# Design review: a minibinder for a Flavobacteriaceae thioredoxin family protein

Target, a thioredoxin family protein from a Flavobacteriaceae bacterium: MARFGDLIDIEVPVLLEFYIEQDEISNTMYPVLKDVANALGKKAKVIKIDLEKNNKLAEALRIKGAPTLMIYKRGEMKWRQSGDEDANSLIDRLKDFCEN

Starting design, a 94-residue minibinder: GLDVDALLQNPEDQRAFNEFLTAYAGLEAELDGGEDEEGEEEDERVEFDRERAERFVARMKRILRRLERNPALRELVALYREEVATFERIIRAQ

In silico complex, binder last:
């Protein structure tokens, strides 16, 4: 994996999904994140991170379970949520940070 | 352990703590070298950046001083200060 600091320190907002591969709720996020990526294109970046392969990162961020969603811009966390979310809500949140 | 969610009811404290966790995660990634998933040998693609690591430490310390102003957070801050001291020793050993 690329270093976490490099993943989040870019000029467009970054949507992170922390997931567990066999978790049903995490699996429902796949089409949601595909819709988000299609809607925003290069204006945002969507990254999926496997919690079981990234235990130290998960513990450092105090992630309690999957899915967990975070939005970063230029290295700063703008939002986090435990649990799933729908595509329109995520697109609206990301758009707020594309222009700010 | 500590119930962090109950302790962080103030939105400004929550934001500061999330920034602390981000710096913590960034520093751990620098110290781990990133090789868990990259699978690359000890070639020169991923090298320790001491200045970056020290900037993460400085940020973490600054945030802890701010969080400590809330008396409810002093035990949490003390615990993380021990973690930061450990990180400083690791950085010196690099």
């Amino acid at each position: 994996m690329a270093r976490f600091g490099d993943l989040i320190d870019i000029e467009v907002p970054v949507l992170l999904e922390f997931y567990i591969e066999q978790d049903e709720i995490s699996n429902t996020m796949y089409p949601v994140l595909k819709d988000v990526a299609n809607a925003l294109g290069k204006k945002a970046k969507v990254i999926k991170i496997d919690l079981e392969k990234n235990n130290k990162l998960a513990e450092a961020l105090r992630i309690k379970g999957a899915p967990t969603l975070m939005i970063y811009k230029r290295g700063e966390m703008k939002w986090r949520q435990s649990g799933d979310e729908d595509a329109n809500s995520l697109i609206d949140r990301l758009k707020d940070f594309c222009e700010n | 352990g500590l119930d962090v969610d109950a302790l962080l009811q103030n939105p400004e404290d929550q934001r500061a703590f999330n920034e602390f966790l981000t710096a913590y995660a960034g520093l751990e990634a620098e110290l781990d070298g990133g090789e868990d998933e990259e699978g690359e040998e000890e070639d020169e693609r991923v090298e320790f950046d001491r200045e970056r690591a020290e900037r993460f430490v400085a940020r973490m310390k600054r945030i802890l001083r701010r969080l400590e102003r809330n008396p409810a957070l002093r035990e949490l801050v003390a615990l993380y200060r021990e973690e930061v001291a450990t990180f400083e020793r690791i950085i010196r050993a690099q």

The site combines a hydrophobic patch, target F4, A60 and L61, with charged neighbours including target R3, D6, K56, R62 and E76. The binder lays helix 1 across it, with support from its loops and helices 2 and 3. All structures and outcomes here are a model's predictions, plausible but untested by experiment. Target residues are always labelled as such; all others belong to the binder.

## 1. Y24->A

Y24->A ranks worse than the starting design. The helix 1 tyrosine rests against target A60, which alanine hardly reaches, and E19 loses its hydrogen bond to the target M77 backbone. A new contact between A29 and target F4 apparently cannot replace the ring's coverage.

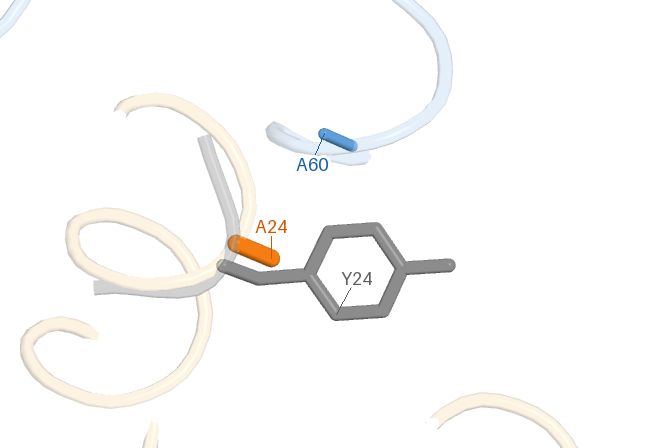
Y24->A beside target A60, with the old side chain gray, the new one orange and target residues blue. In every panel, a dashed line is a polar contact in that particular model; some don't hold up in repeat predictions, and the text doesn't count them.

## 2. L21->F + E30->R

With L21->F + E30->R, the design is far less likely to bind, by the model, and cannot be placed reliably. In helix 1, L21 sits against target L61 and R62, and E30 forms a salt bridge with target R3. Either crowding by the ring or repulsion between arginines could be responsible.

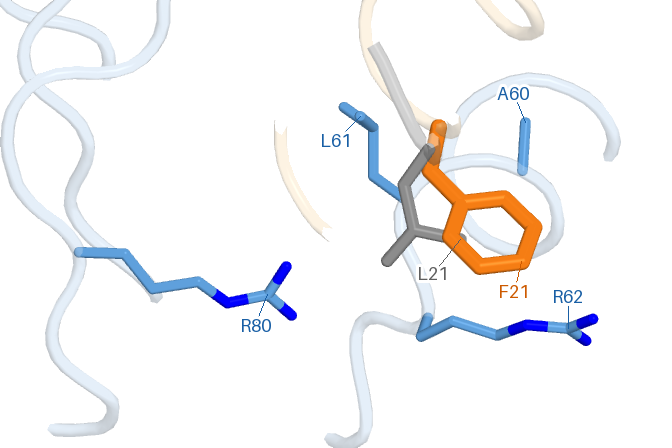
L21->F among target A60, L61, R62 and R80.

## 3. A29->W + G33->D

A29->W + G33->D, both in helix 1, comes out behind in the prediction. Tryptophan reaches target A2 as well as R3, while aspartate loses glycine's faint touch on target R3. E19 separates from target E76 and M77, and R52 from target D6, suggesting that the pair disturbs the wider fit.

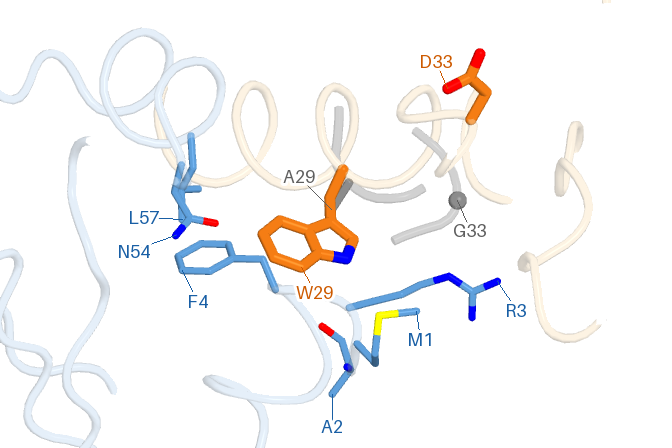
A29->W + G33->D near target A2, R3 and F4.

## 4. F17->Y + E47->F

The modelled interaction gets much weaker with F17->Y + E47->F, leaving no dependable binding arrangement. Beforehand, F17 in helix 1 lies against target R62, and the loop backbone at E47 hydrogen-bonds to target R3. The effects of the added hydroxyl and the new ring cannot be separated.

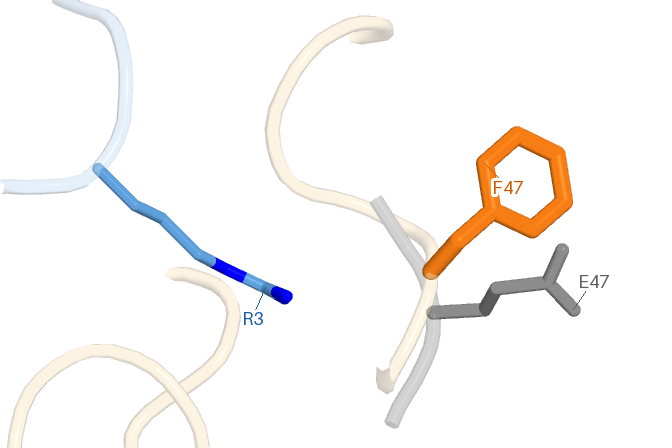
E47->F beside target R3.

## 5. R52->Y

R52->Y, in helix 2, ranks worse. A salt bridge with target D6 gives way to tyrosine contact with target R3. A29 and E30 no longer nestle against that arginine, and E19 sits close to the like-charged target E76. Charge pairing seems more useful here than aromatic surface.

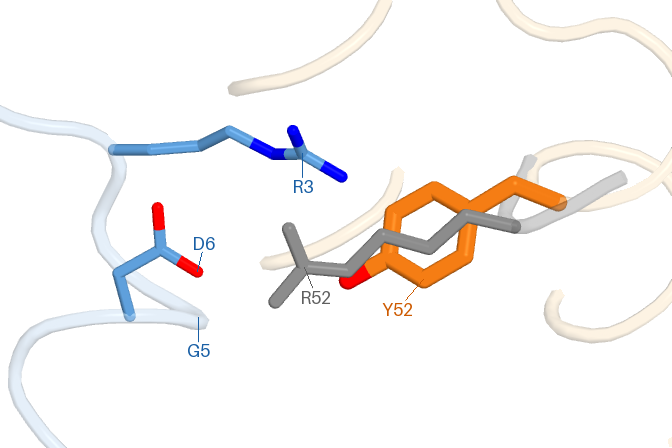
R52->Y with target R3, G5 and D6.

## 6. E28->D

E28->D makes binding less likely, by the model. This helix 1 glutamate grazes target K56, L57 and A60; the shorter aspartate reaches only the lysine. Packing of E19 against target E76 and of A29 against target R3 also disappears, so the cost may be indirect.

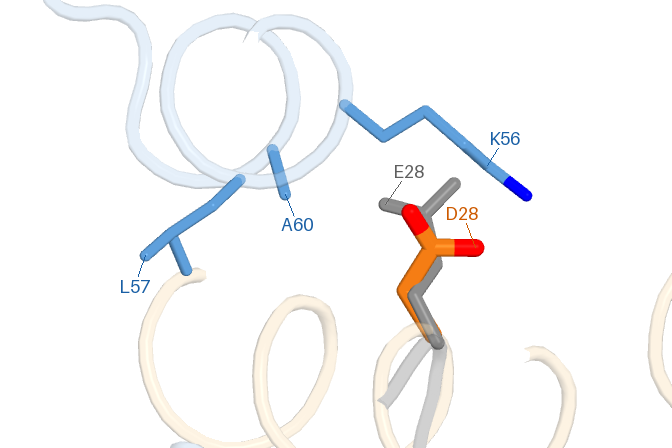
E28->D near target K56, L57 and A60.

## 7. E19->Q + E38->K

E19->Q + E38->K comes out far ahead in the prediction and becomes the running best. Glutamine in helix 1 preserves the contact with target E76 and the hydrogen bond to the target M77 backbone. Loop position 38 has no lasting target contact in either form. The contacts therefore do not explain the gain. Removing a negative charge beside target E76 may help, as may a less negative binder overall, but neither substitution is tested alone.

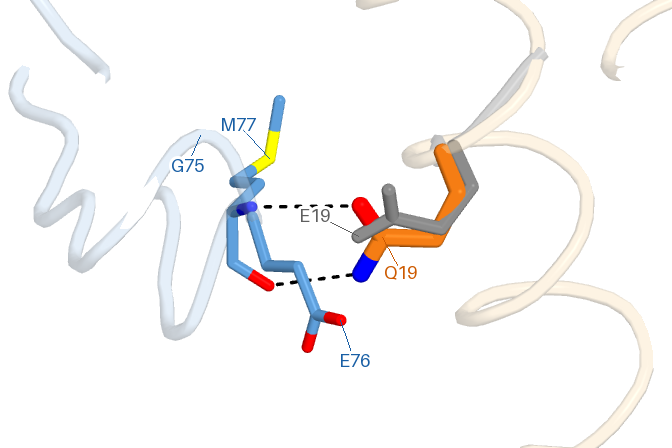
E19->Q beside target G75, E76 and M77.

## 8. L21->I + A25->I

L21->I + A25->I ranks far worse than the new running best, and its placement becomes uncertain. These helix 1 residues meet the hydrophobic patch, L21 at target L61 and R62, A25 at target F4 and L61. Isoleucine branches close to the backbone and may not fit such closely apposed surfaces.

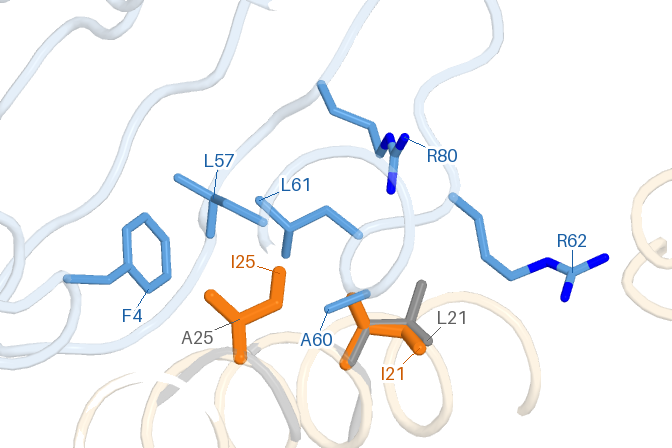
L21->I + A25->I laid onto the earlier design's pose, with target F4, L61 and R62.

## 9. E30->D

With E30->D, the modelled interaction gets stronger, and this substitution joins Q19 and K38 in the running best. Both acids lie against target R3 and form a salt bridge with it. The shorter side chain may hold that pairing with less flexibility to lose, though the contacts show no difference.

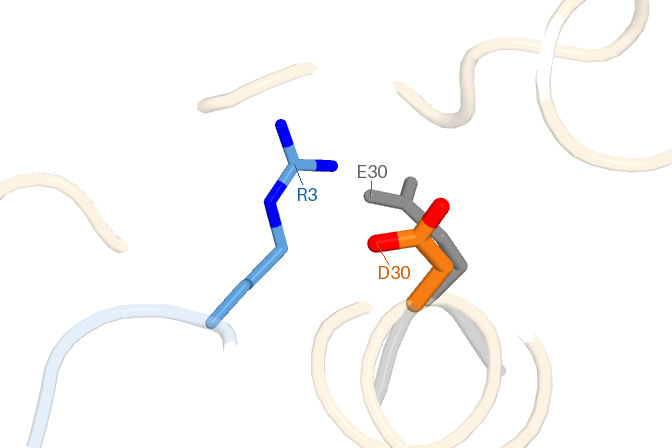
E30->D beside target R3.

## 10. E47->V

E47->V ranks about the same and is not kept. In the running best, this loop residue only skims target R3, and valine does likewise. Its charge appears to contribute little.

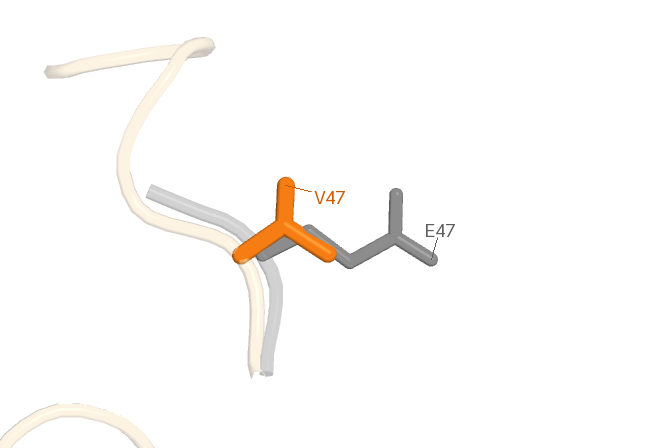
E47->V, with no target residue near enough to draw.

## 11. A29->E + G33->A

The mutant A29->E + G33->A falls behind in the prediction. Glutamate turns light contact with target R3 and F4 into close packing and hydrogen-bonds to the backbone of target F4 and G5. A33 newly brushes target R3. These added contacts do not explain the decline; stripping water from the acid may cost more than they return.

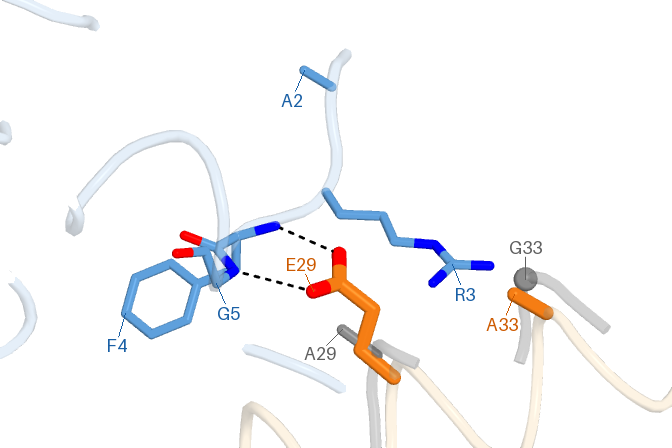
A29->E + G33->A near target A2, R3, F4 and G5.

## 12. A25->I + E47->D

By the model, A25->I + E47->D is far less likely to bind, and no trustworthy complex emerges. A25 normally fits against target F4 and L61, whereas E47 is peripheral and tolerates valine. Bulk at position 25 is the likelier cause, although it is not isolated.

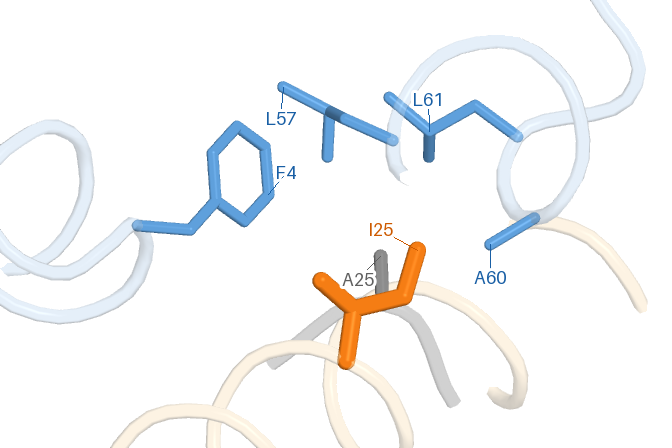
A25->I among target F4, L57, A60 and L61.

## 13. F17->Y + E28->D

F17->Y + E28->D weakens the modelled interaction. D28 gains a salt bridge with target K56, but Y17 retains only a glancing contact with target R62, and V4 loses its packing there. Both mutants containing Y17 fare poorly, yet D28 alone also ranks worse in mutant 6, so either could contribute.

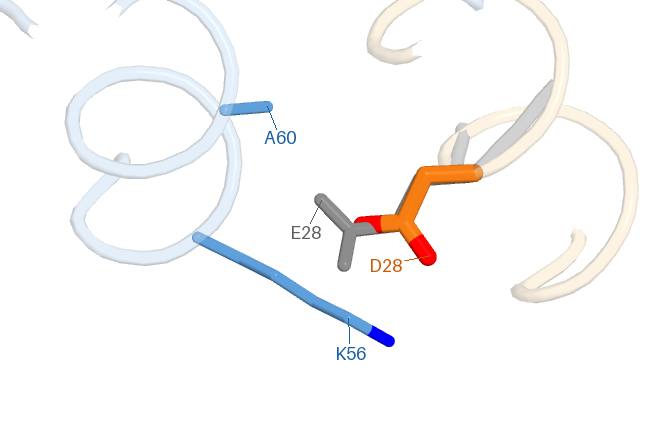
E28->D with target K56 and A60.

## 14. N18->D + G33->A

N18->D + G33->A comes out about level in the prediction and is not carried forward. Position 18 in helix 1 stays against target M77 but loses its hydrogen bond to target R80, while A33 gains contact with target R3. The effects may be small, or may cancel.

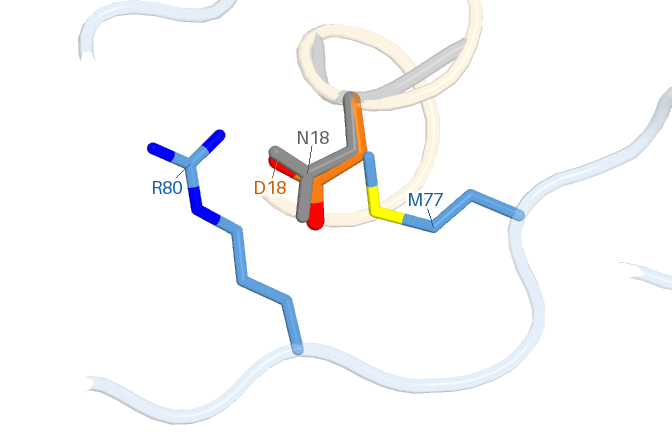
N18->D beside target M77 and R80.

## 15. A25->V + V46->S

A25->V + V46->S ranks far worse, with no reliable placement on the target. Valine adds bulk where alanine meets target F4 and L61, and serine removes a nonpolar loop side chain lying against target R3. Crowding at position 25 would fit mutants 8 and 12, though serine may contribute too.

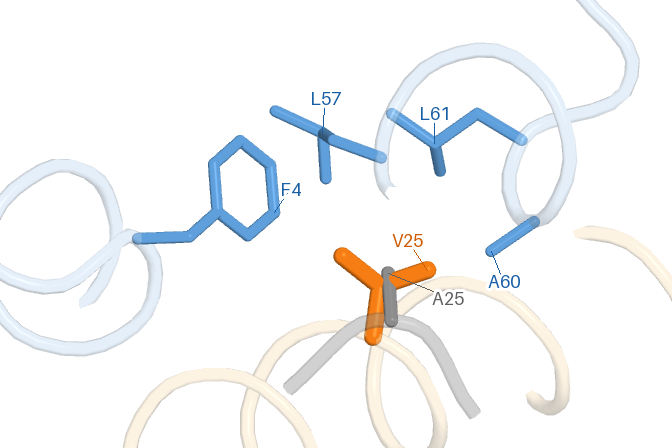
A25->V among target F4, L57, A60 and L61.

## 16. A29->E

On its own, A29->E makes the design less likely to bind, by the model. Glutamate presses against target R3 and F4, which alanine only grazes, and hydrogen-bonds to the target F4 backbone. It is thus unfavorable even without A33, perhaps because its charge becomes partly buried.

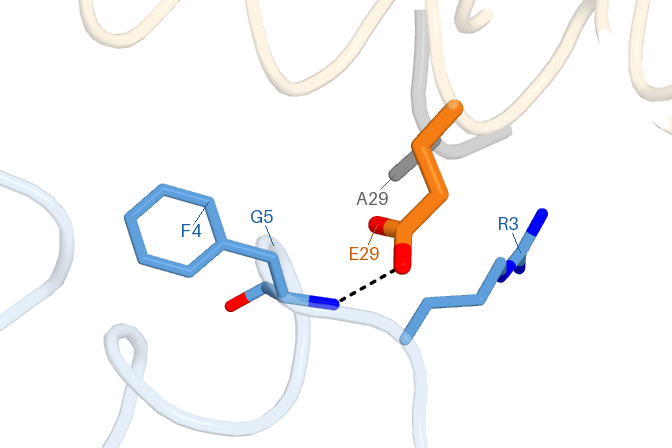
A29->E beside target R3, F4 and G5.

## 17. R52->E

The charge reversal R52->E makes the modelled interaction far weaker. Arginine pairs with target D6 despite the nearby positive target R3; glutamate pairs with target R3 and faces the negative target D6. The binder shifts, and N18 loses its hydrogen bond to target R80. The bridge to target D6 probably helps position it.

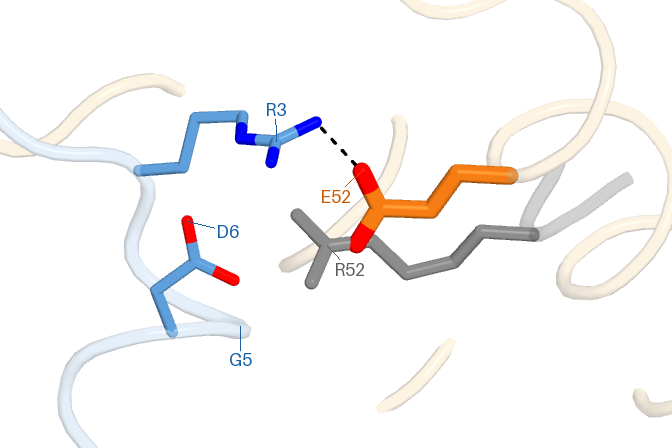
R52->E with target R3, G5 and D6.

## 18. A29->E + V46->E

A29->E + V46->E ranks about even with the running best, which stays. E29 settles against target R3 and F4, adding a salt bridge to the former and hydrogen bonds to the target F4 and G5 backbone. Position 46 leaves target R3, and R52 loses its bridge to target D6. V46->E seems to offset the cost of E29, possibly by freeing target R3 to pair with it.

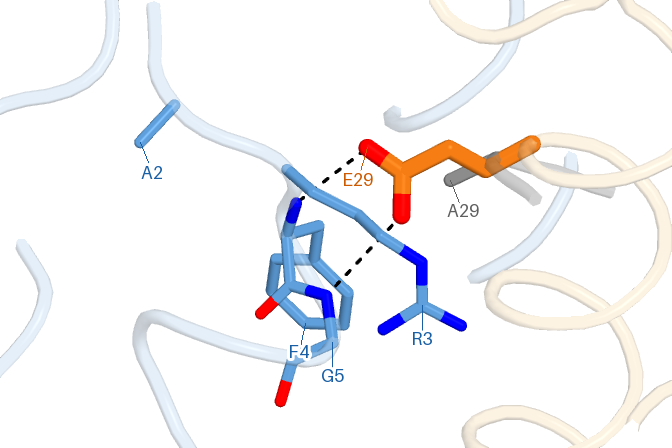
A29->E near target A2, R3, F4 and G5.

## 19. V4->T + R59->K

V4->T + R59->K leaves the modelled interaction essentially unchanged and is not kept. Threonine, shaped like valine, maintains the loop's contact with target R62. In helix 2, lysine trades arginine's faint touch on target G75 for a salt bridge with target E76, perhaps too exposed to add much.

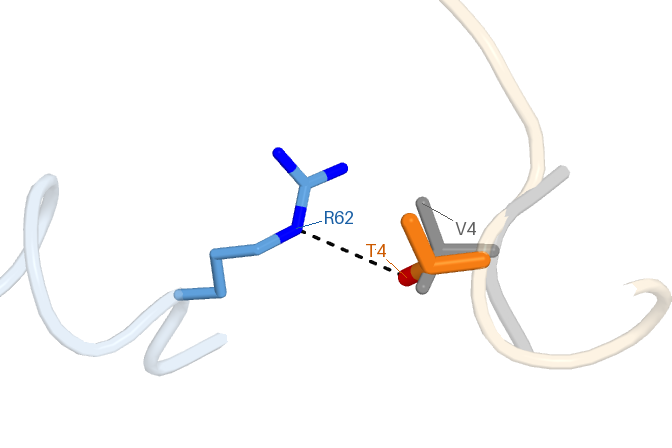
V4->T beside target R62.

## The final design and what this target wants

The overall best is mutant 9, carrying E19->Q + E30->D + E38->K. It ranks far better than the start, and its interface is predicted with confidence.

Final sequence: GLDVDALLQNPEDQRAFNQFLTAYAGLEADLDGGEDEKGEEEDERVEFDRERAERFVARMKRILRRLERNPALRELVALYREEVATFERIIRAQ

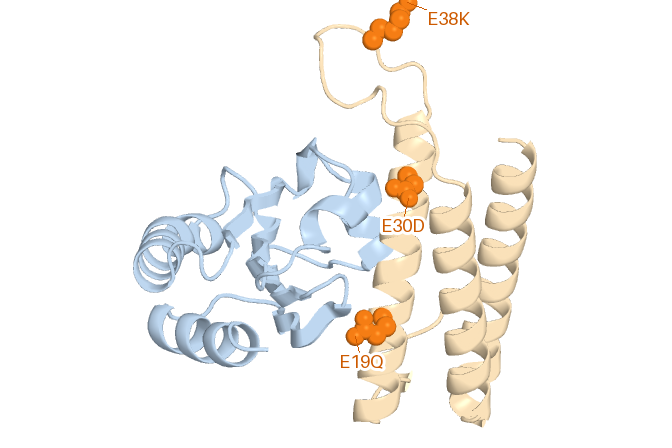
The final complex, with the target pale blue, the binder pale orange and side chains that differ from the start as orange spheres.

The predictions favor a helix fitted closely to the hydrophobic patch: small A25 against target F4 and L61, L21 against target L61 and R62, a large side chain such as Y24 over target A60, and F17 along target R62. The preferences at 17, 21 and 25 are inferred from paired substitutions only.

Around this core, they favor a short acid at 30 for target R3 and arginine at 52 for target D6. Neutral Q19, bonded to the target M77 backbone, is favored together with K38. Other polar links persist but are never varied: D5 with target K64, T22 with target Y72, D32 with target K56, and Y80 with target R62.

The predictions argue against enlarging A25, reshaping L21, trimming Y24 to alanine, shortening E28 or reversing the charge at 52. Larger residues at 29 add contacts without improving the ranking. On this target, the model rewards keeping the close central fit while adjusting the charge and length of polar side chains outside it.